Side-chain replacements in a minibinder directed at a Sphingomonas hemerythrin-like domain-containing protein

The target was a hemerythrin-like domain-containing protein from Sphingomonas.

Target sequence: MSYPRLMRQHATIEALAADLLHIVQGPRCPEAAGATLRRLAMLIRDHHAEEERILSTTADLAARDRYDQAATAAMRDVVAQNEDWGAFVYRWCPGAIAADWPGFARAAQAMVADMHRRHAREIDILYSLGVHYGVLETAE

Starting binder sequence: LSRATIEELIERSPRPPDLWNAFQNLLDAEDSDDSDDSDEEEEENMDLFFEILDEYHARKKAAA

Predicted structure:
Amino acid sequence: MSYPRLMRQHATIEALAADLLHIVQGPRCPEAAGATLRRLAMLIRDHHAEEERILSTTADLAARDRYDQAATAAMRDVVAQNEDWGAFVYRWCPGAIAADWPGFARAAQAMVADMHRRHAREIDILYSLGVHYGVLETAE
Amino acid sequence: LSRATIEELIERSPRPPDLWNAFQNLLDAEDSDDSDDSDEEEEENMDLFFEILDEYHARKKAAA
């Protein structure tokens, strides 16, 4: 696992999320939004799986040291992001996007804003633990 | 993944986060091969999941 790889995943996910926002800010196009969301779901799946591996590798070590608050915060963040993302993709299947385009546009904007905050928190907490314990390499 | 497997997963997973996690576990079980074809297979499985979920929501709405 490497820090640069995780940062490239952030950049790729955020770029596709920006594409989704561009789509929802333009003319109604549920098929394009749905296709983009499904591609985003694939990237987010891979990214979250990598983060769960970092958490499982570092949590016990951090809890035994003075970093138990950071380990608890990282665990809470991973659980919350999985729950929020699961609810989002369940809510916004293709039929739902088509039926409520303005609602989807608002939900997508909120989701992308939250994604940027989550990525920043991941860097501050989870990735910092990973680097500290040598789980994340700083060079590829 | 078959339609029947995904349909059963949807019926047995009452919470949206539980459904998403269960589907990810199914994808992980299917993705035991390291080939490049696994990305295309994952995309096909992801498309199938959303298609079936959409059909499920439509059936529940029609039944109400």

All structures and changes in binding described here were computed, and none was measured in the laboratory.

(1) F50M/H57W altered the binder's third helix, where Phe50 lay against target Arg38 and Val89, and His57 against target Tyr90 and Cys93. Carrying these replacements, the predicted complex appeared far less stable than that of the parent sequence (the best design so far, here the starting binder). No reliable binding mode emerged. The bulky tryptophan may have crowded the target, but the two effects could not be separated.

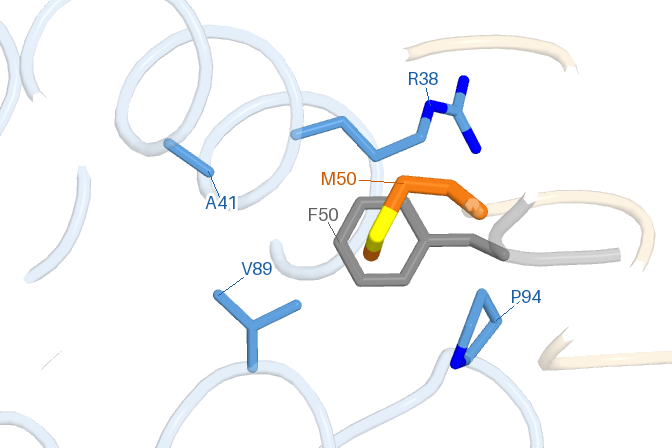
F50M near target Arg38, Ala41, Val89 and Pro94, with the old side chain in gray, the new one in orange and target residues in blue. The close-ups each come from a single predicted structure, whose polar contacts are dashed; the text goes by what most predictions agree on, which may be fewer bonds.

(2) D39Y/M46Y/D54M changed the same helix. Binder Asp39 grazed target Met42, Met46 rested on target Ala41 and Met42, and Asp54 met target Cys93 and Pro94 while hydrogen bonding to the Gly95 backbone. With these replacements, predicted affinity fell sharply. The binder could not be placed with confidence, perhaps in part because methionine could not reproduce the backbone hydrogen bond.

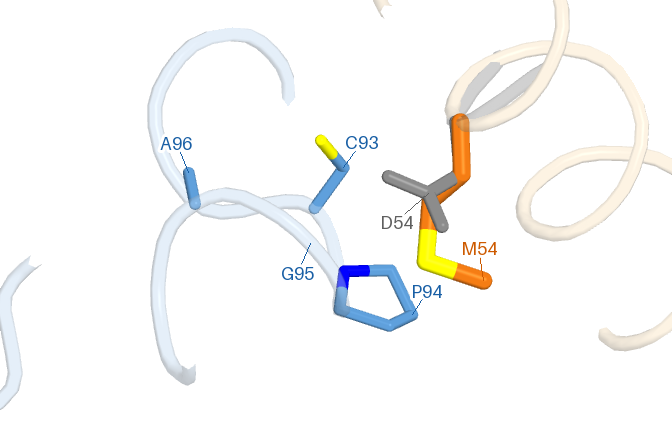
D54M, overlaid on the parent's pose, with target Cys93, Pro94, Gly95 and Ala96.

(3) R15Q/E42A replaced binder Arg15, a loop residue that brushed target Glu83, and Glu42, which contacted target Met42 and formed a salt bridge with Arg45, close to the like-charged Asp46. For this variant, predicted affinity fell. Gln15 made no lasting contact, and Ala42 kept only Met42. Losing the salt bridge may have outweighed any relief from repulsion, although the loop replacement could also have contributed.

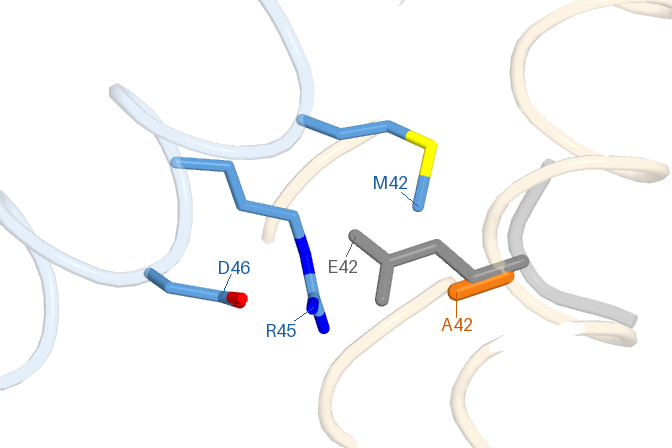
E42A with target Met42, Arg45 and Asp46.

(4) D54L alone exchanged the binder aspartate that lay on target Cys93 and Pro94 and bonded to the Gly95 backbone. Once it was made, the binder was expected to grip the target much more loosely, and no dependable pose was found. Leucine is similar in size to aspartate but has no polar side-chain atoms, which suggested that this site needed a hydrogen-bonding partner more than nonpolar contact.

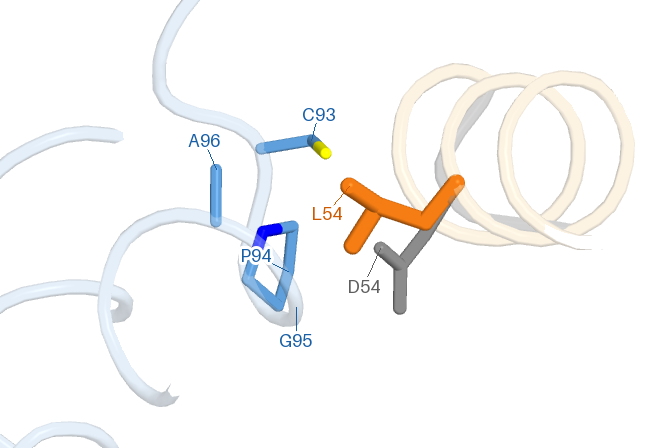
D54L, superimposed on the parent's pose, beside target Cys93, Pro94, Gly95 and Ala96.

(5) Q24Y/L53I/D54P involved binder Gln24, which lay along target Arg45 and hydrogen bonded to it, Leu53, which rested on target Tyr90, and Asp54, the partner of target Gly95. The modelled complex appeared far less stable than the parent's. Its geometry was too uncertain to interpret. Proline would be expected both to remove the side-chain hydrogen bond and to distort the third helix, though it was not tested alone.

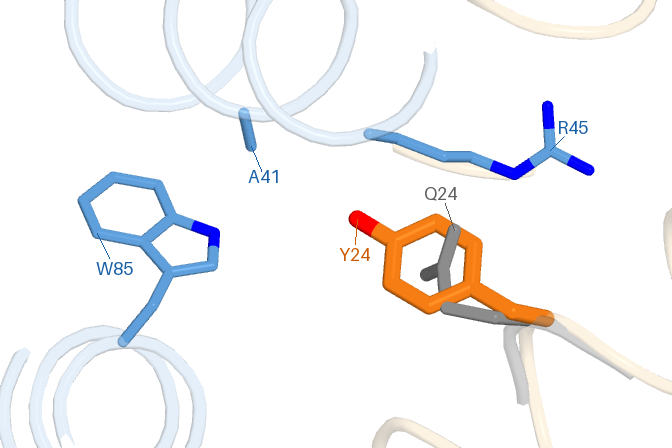
Q24Y, placed on the parent's pose, with target Ala41, Arg45 and Trp85.

(6) M46W/D47Y/D54T replaced binder Met46, on target Ala41 and Met42, Asp47, in a salt bridge with target Arg38, and Asp54, beside target Gly95. With these replacements, computed affinity declined. No trustworthy pose was obtained. Tyrosine could not preserve the charge pair, tryptophan may have been too large, and threonine may have been too short to reach the target backbone.

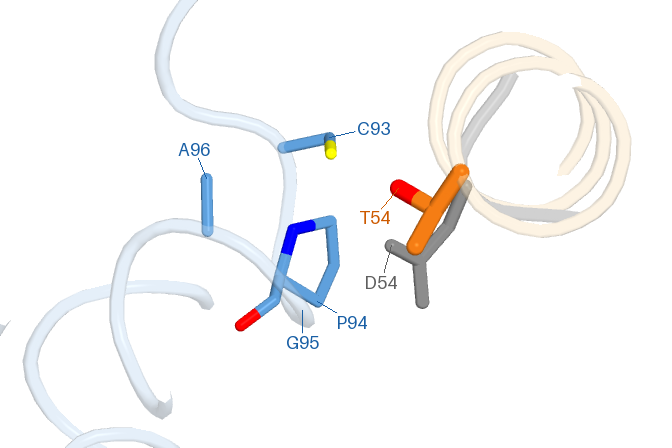
D54T, overlaid on the parent's pose, near target Cys93, Pro94, Gly95 and Ala96.

(7) W20Y changed a tryptophan in the binder's second helix that sat against target Trp85, Gly86 and Val89. For this variant, predicted affinity dropped steeply, leaving no well-defined complex. Glycine leaves room on a helix surface for a broad ring, and the smaller tyrosine probably covered this patch less well than the indole had.

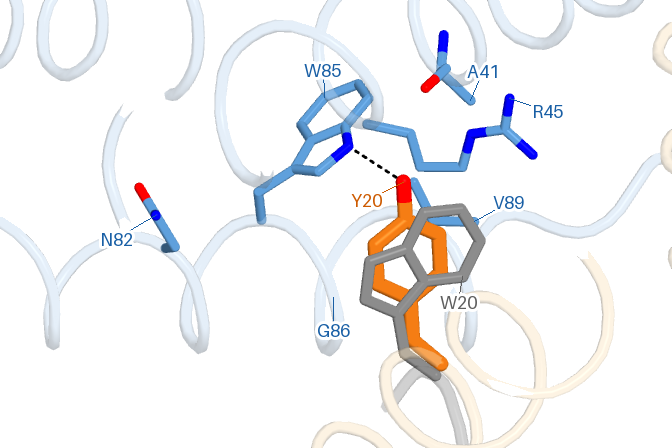
W20Y among target Ala41, Arg45, Asn82, Trp85, Gly86 and Val89.

(8) R15K kept the positive charge of the binder loop residue that skimmed target Glu83. Once it was made, the predicted grip was looser than that of the parent sequence. Lys15 had no persistent contact, and binder Glu42 lost its packing on target Met42. As with glutamine, arginine's reach may have been missed, but so marginal a contact did not fully explain the result.

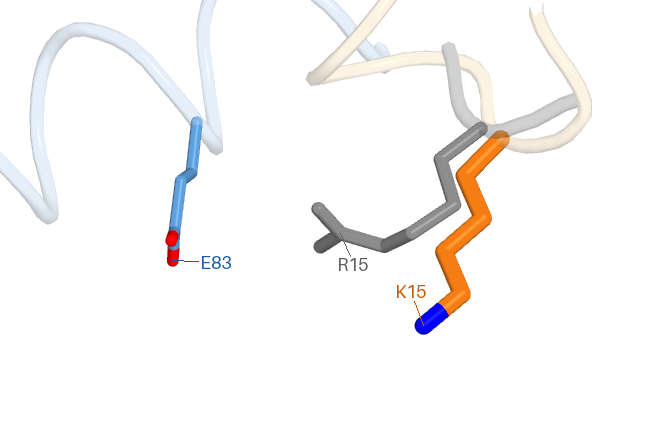
R15K with target Glu83.

(9) E42D/H57Q shortened binder Glu42, which contacted target Met42 and paired with Arg45 near Asp46, and replaced His57, on target Tyr90 and Cys93. Carrying both, the predicted complex appeared more stable, and this variant became the parent sequence. Asp42 retained the salt bridge and Met42 contact without the close approach to target Asp46. Gln57 hydrogen bonded to the backbone of target Tyr90, and binder Leu53 gained contact with Cys93. Either reduced repulsion or the new bond could have accounted for the gain.

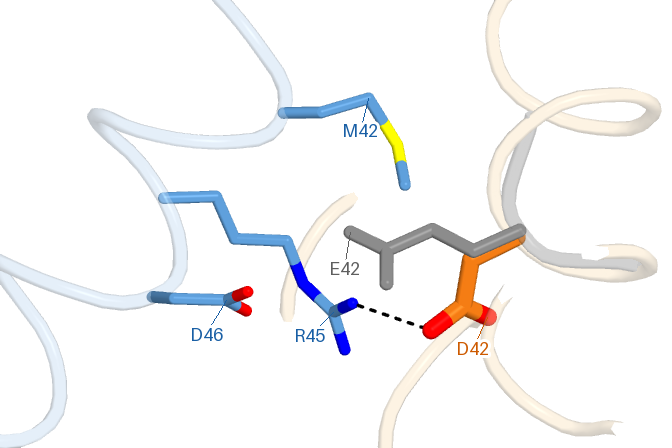
E42D beside target Met42, Arg45 and Asp46.

(10) L27F/E43K replaced binder Leu27, which leaned on target Arg45, and Glu43, which only just reached target Met42. With this pair, predicted affinity fell. Phe27 still met Arg45, and Lys43 lay on Met42 but near the positive target Arg39. Binder Gln24 and Asp28 lost their polar links to Arg45, while Asp42 left Met42 and approached target Asp46. Charge repulsion and a disturbed Arg45 network were both plausible causes.

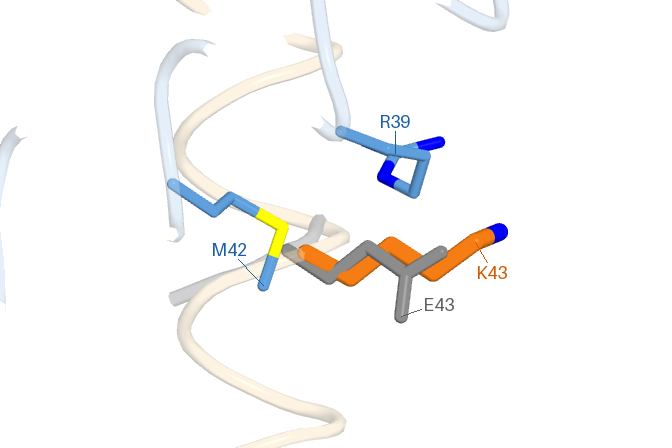
E43K with target Arg39 and Met42.

(11) P16I/D31Y/L53F altered binder Pro16, on target Tyr90, Asp31, now in a salt bridge with target Arg45, and Leu53, on target Tyr90 and Cys93. For this variant, computed affinity was far below the parent's. The binder found no convincing position. Larger side chains at both 16 and 53 may have crowded Tyr90, and the charge at 31 was removed as well.

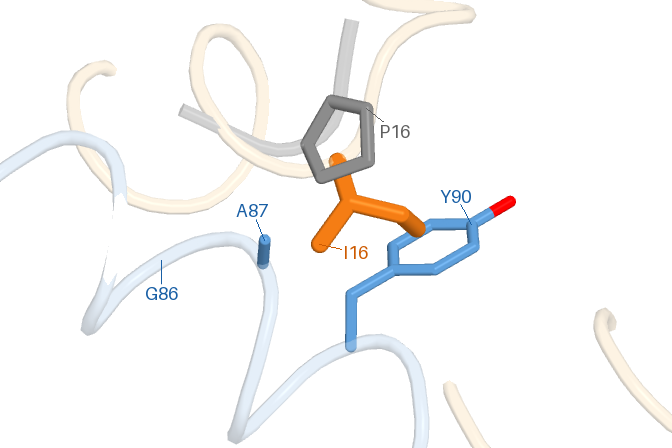
P16I, superimposed on the parent's pose, with target Gly86, Ala87 and Tyr90.

(12) Q24W/D42R/E43I replaced binder Gln24, hydrogen bonded to target Arg45, Asp42, which paired with Arg45 and contacted target Met42, and Glu43, at the fringe of Met42. Once these were made, the binder was predicted to grip more tightly, and all were carried forward. Each new side chain lay against Met42. Trp24 also covered Arg45, while Arg42 formed a salt bridge with target Asp46 despite the nearby charge of Arg45.  Binder Trp20 traded target Trp85 for Ala41, Met46 reached target Arg38 and Phe50 reached Cys93, whereas Leu27 and Asp31 lost Arg45. Better burial of Met42 and the new charge pair may together have outweighed these losses.

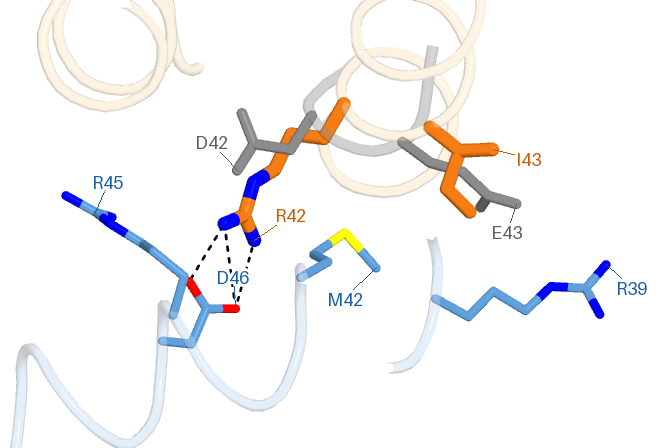
D42R/E43I with target Arg39, Met42, Arg45 and Asp46.

(13) F50M was made alone, at a binder position now touching target Arg38, Val89 and Cys93. The modelled complex appeared more stable than the parent's, and the replacement was retained. Met50 kept the same partners, binder Trp20 gained a hydrogen bond to target Asn82, and Ile43 reached target Arg39. A flexible side chain perhaps let the helices settle more closely. The loss in variant 1 therefore more likely arose from H57W or from the different surrounding sequence.

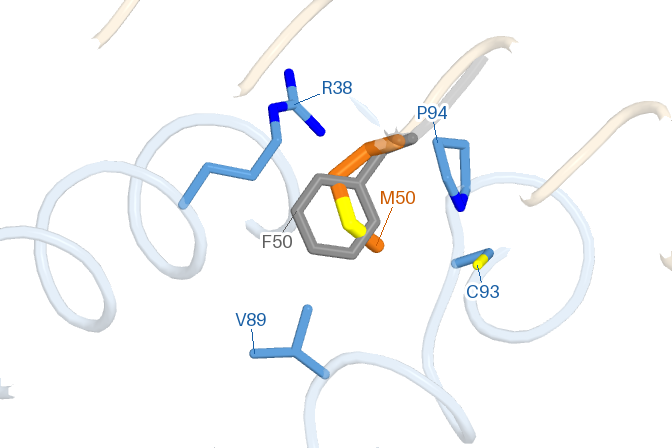
F50M among target Arg38, Val89, Cys93 and Pro94.

(14) L53I/D54T changed binder Leu53, on target Tyr90 and Cys93, and Asp54, which met target Cys93 and Pro94 and bonded to Gly95. With this pair, predicted affinity fell markedly. Ile53 kept only Tyr90, while Thr54 scarcely reached Cys93 or Pro94 and lacked the hydrogen bond. Both new side chains branch close to the backbone, a shape that probably fitted this site poorly.

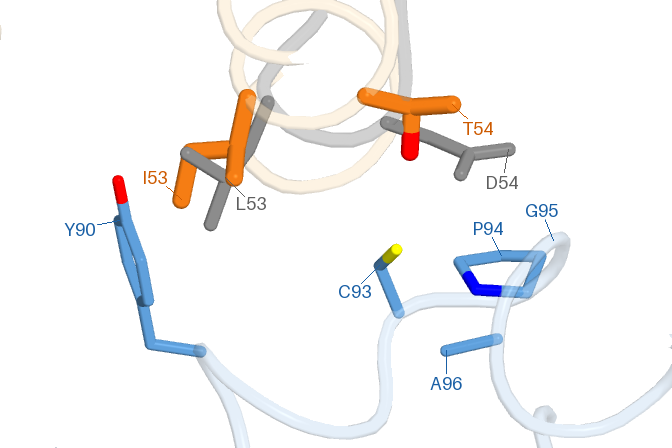
L53I/D54T with target Tyr90, Cys93, Pro94, Gly95 and Ala96.

(15) D39G/D54N replaced binder Asp39, in glancing contact with target Met42, and turned Asp54, the partner of target Gly95, into its neutral amide. For this variant, expected affinity was lower than the parent's. Gly39 had no stable contact, but Asn54 preserved the hydrogen bond and the packing on target Cys93 and Pro94. The contacts thus explained little. A neutral acceptor may have bonded more weakly, or glycine may have loosened the binder helix.

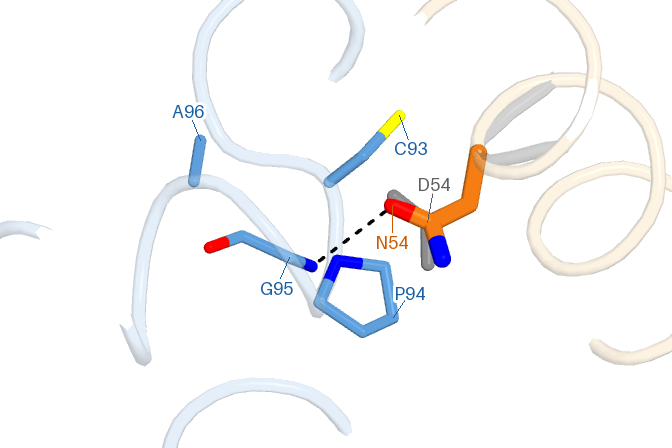
D54N beside target Cys93, Pro94, Gly95 and Ala96.

(16) S13Y/N25D/D39E involved binder Ser13 in a loop and Asn25 in the second helix, neither consistently touching the target, and Asp39, which grazed target Met42. Once these were made, the computed grip tightened, and the variant became the parent sequence. None of the new residues held a contact, although binder Met46 gained packing on Met42. The benefit was presumably indirect and could not be assigned to one replacement.

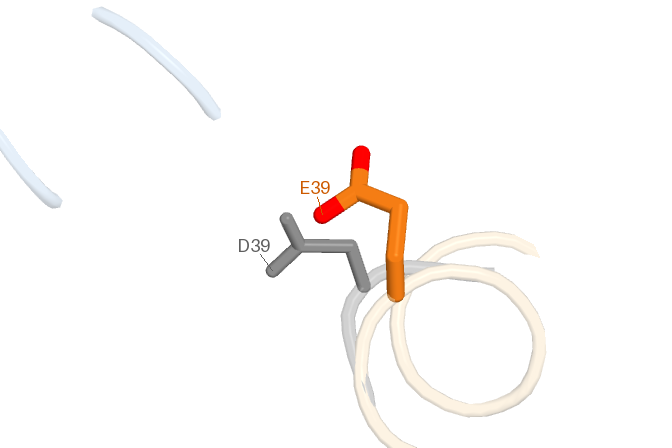
D39E, with no target residue near enough to be drawn.

(17) P16N/L19R/D47A replaced binder Pro16, on target Ala87 and Tyr90, Leu19, also on Tyr90, and Asp47, paired with target Arg38. Carrying these, the predicted complex appeared much less stable. No credible arrangement was produced. Polar residues probably covered the Tyr90 ring poorly, and alanine could not form the salt bridge.

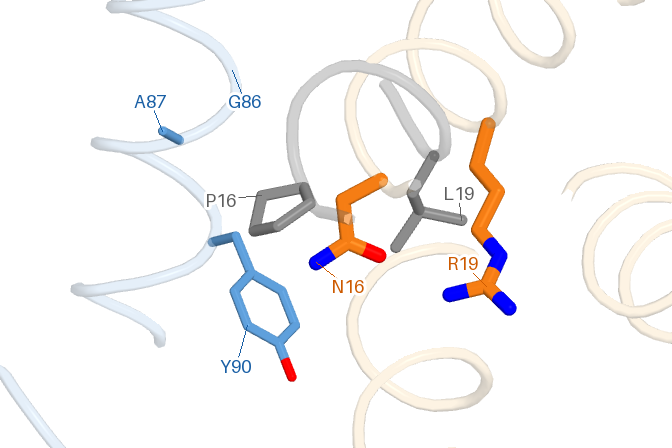
P16N/L19R, placed on the parent's pose, with target Gly86, Ala87 and Tyr90.

(18) P16V/R42S/D47F changed binder Pro16, against target Ala87 and Tyr90, together with Arg42 and Asp47, the salt-bridge partners of target Asp46 and Arg38, respectively. With these replacements, modelled affinity fell substantially. Val16 kept only Tyr90, Ser42 touched target Met42, and Phe47 lay against Arg38. Packing apparently did not compensate for the lost charge pairs, though the loss of proline may also have mattered.

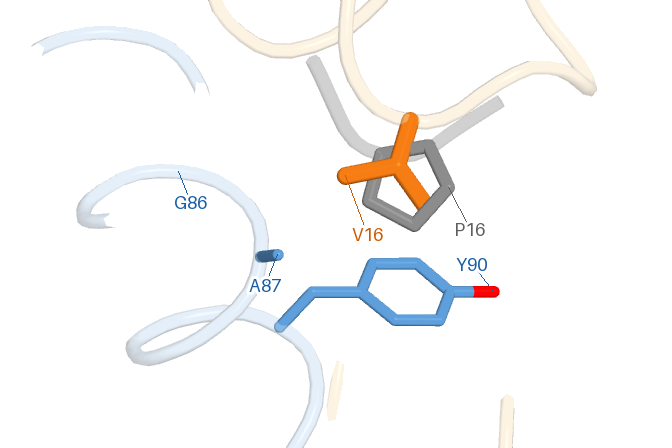
P16V near target Gly86, Ala87 and Tyr90.

(19) P17E/M46I/D54L replaced binder Pro17, on target Glu83, Met46, on target Arg38 and Met42, and Asp54, bonded to target Gly95. For this variant, predicted affinity was far lower, and the pose was unresolved. D54L had been damaging alone in variant 4 and might have sufficed here. Glu17 could also have repelled Glu83.

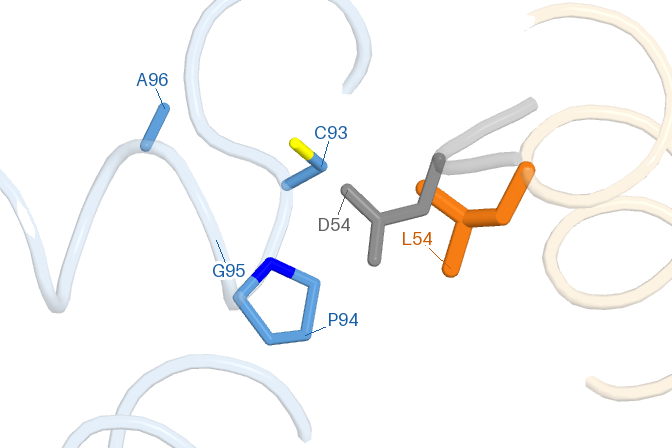
D54L, overlaid on the parent's pose, with target Cys93, Pro94, Gly95 and Ala96.

The best design overall was variant 16, which differed from the starting binder by S13Y/Q24W/N25D/D39E/E42R/E43I/F50M/H57Q. Its interface was modelled with confidence, and it was predicted to bind far better than the starting design.

Final binder sequence: LSRATIEELIERYPRPPDLWNAFWDLLDAEDSDDSDDSEEERIENMDLFMEILDEYQARKKAAA

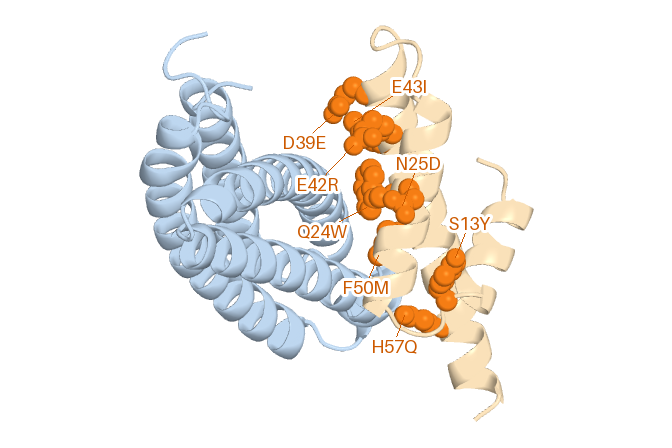
The whole final complex, with the target in pale blue, the binder in pale orange and side chains that differ from the start as orange spheres.

Taken together, the predictions favored a nonpolar core with polar anchors around it. The clearest requirements were binder Trp20, whose broad ring covered target Gly86 and Val89 and bonded to Asn82, and Asp54, a short acceptor for the target Gly95 backbone. At binder position 50, flexible methionine was preferred to phenylalanine in the later sequence. Evidence from combined replacements supported Pro16, Leu19 and Leu53 around target Tyr90, Gln57 at its backbone, and Trp24, Ile43 and Met46 over target Met42. It also supported acidic binder residues at 28 and 47, facing target Arg45 and Arg38, and a charged residue at 42 able to pair with target Arg45 or Asp46.

The predictions disfavored tyrosine at binder position 20, lysine in place of Arg15 and every tested departure from Asp54, particularly nonpolar ones. With less certainty, they argued against replacing Pro16, Met46 or Leu53, removing the charge at 42 or 47, placing tryptophan at 57, or setting a positive residue at 43 beside target Arg39.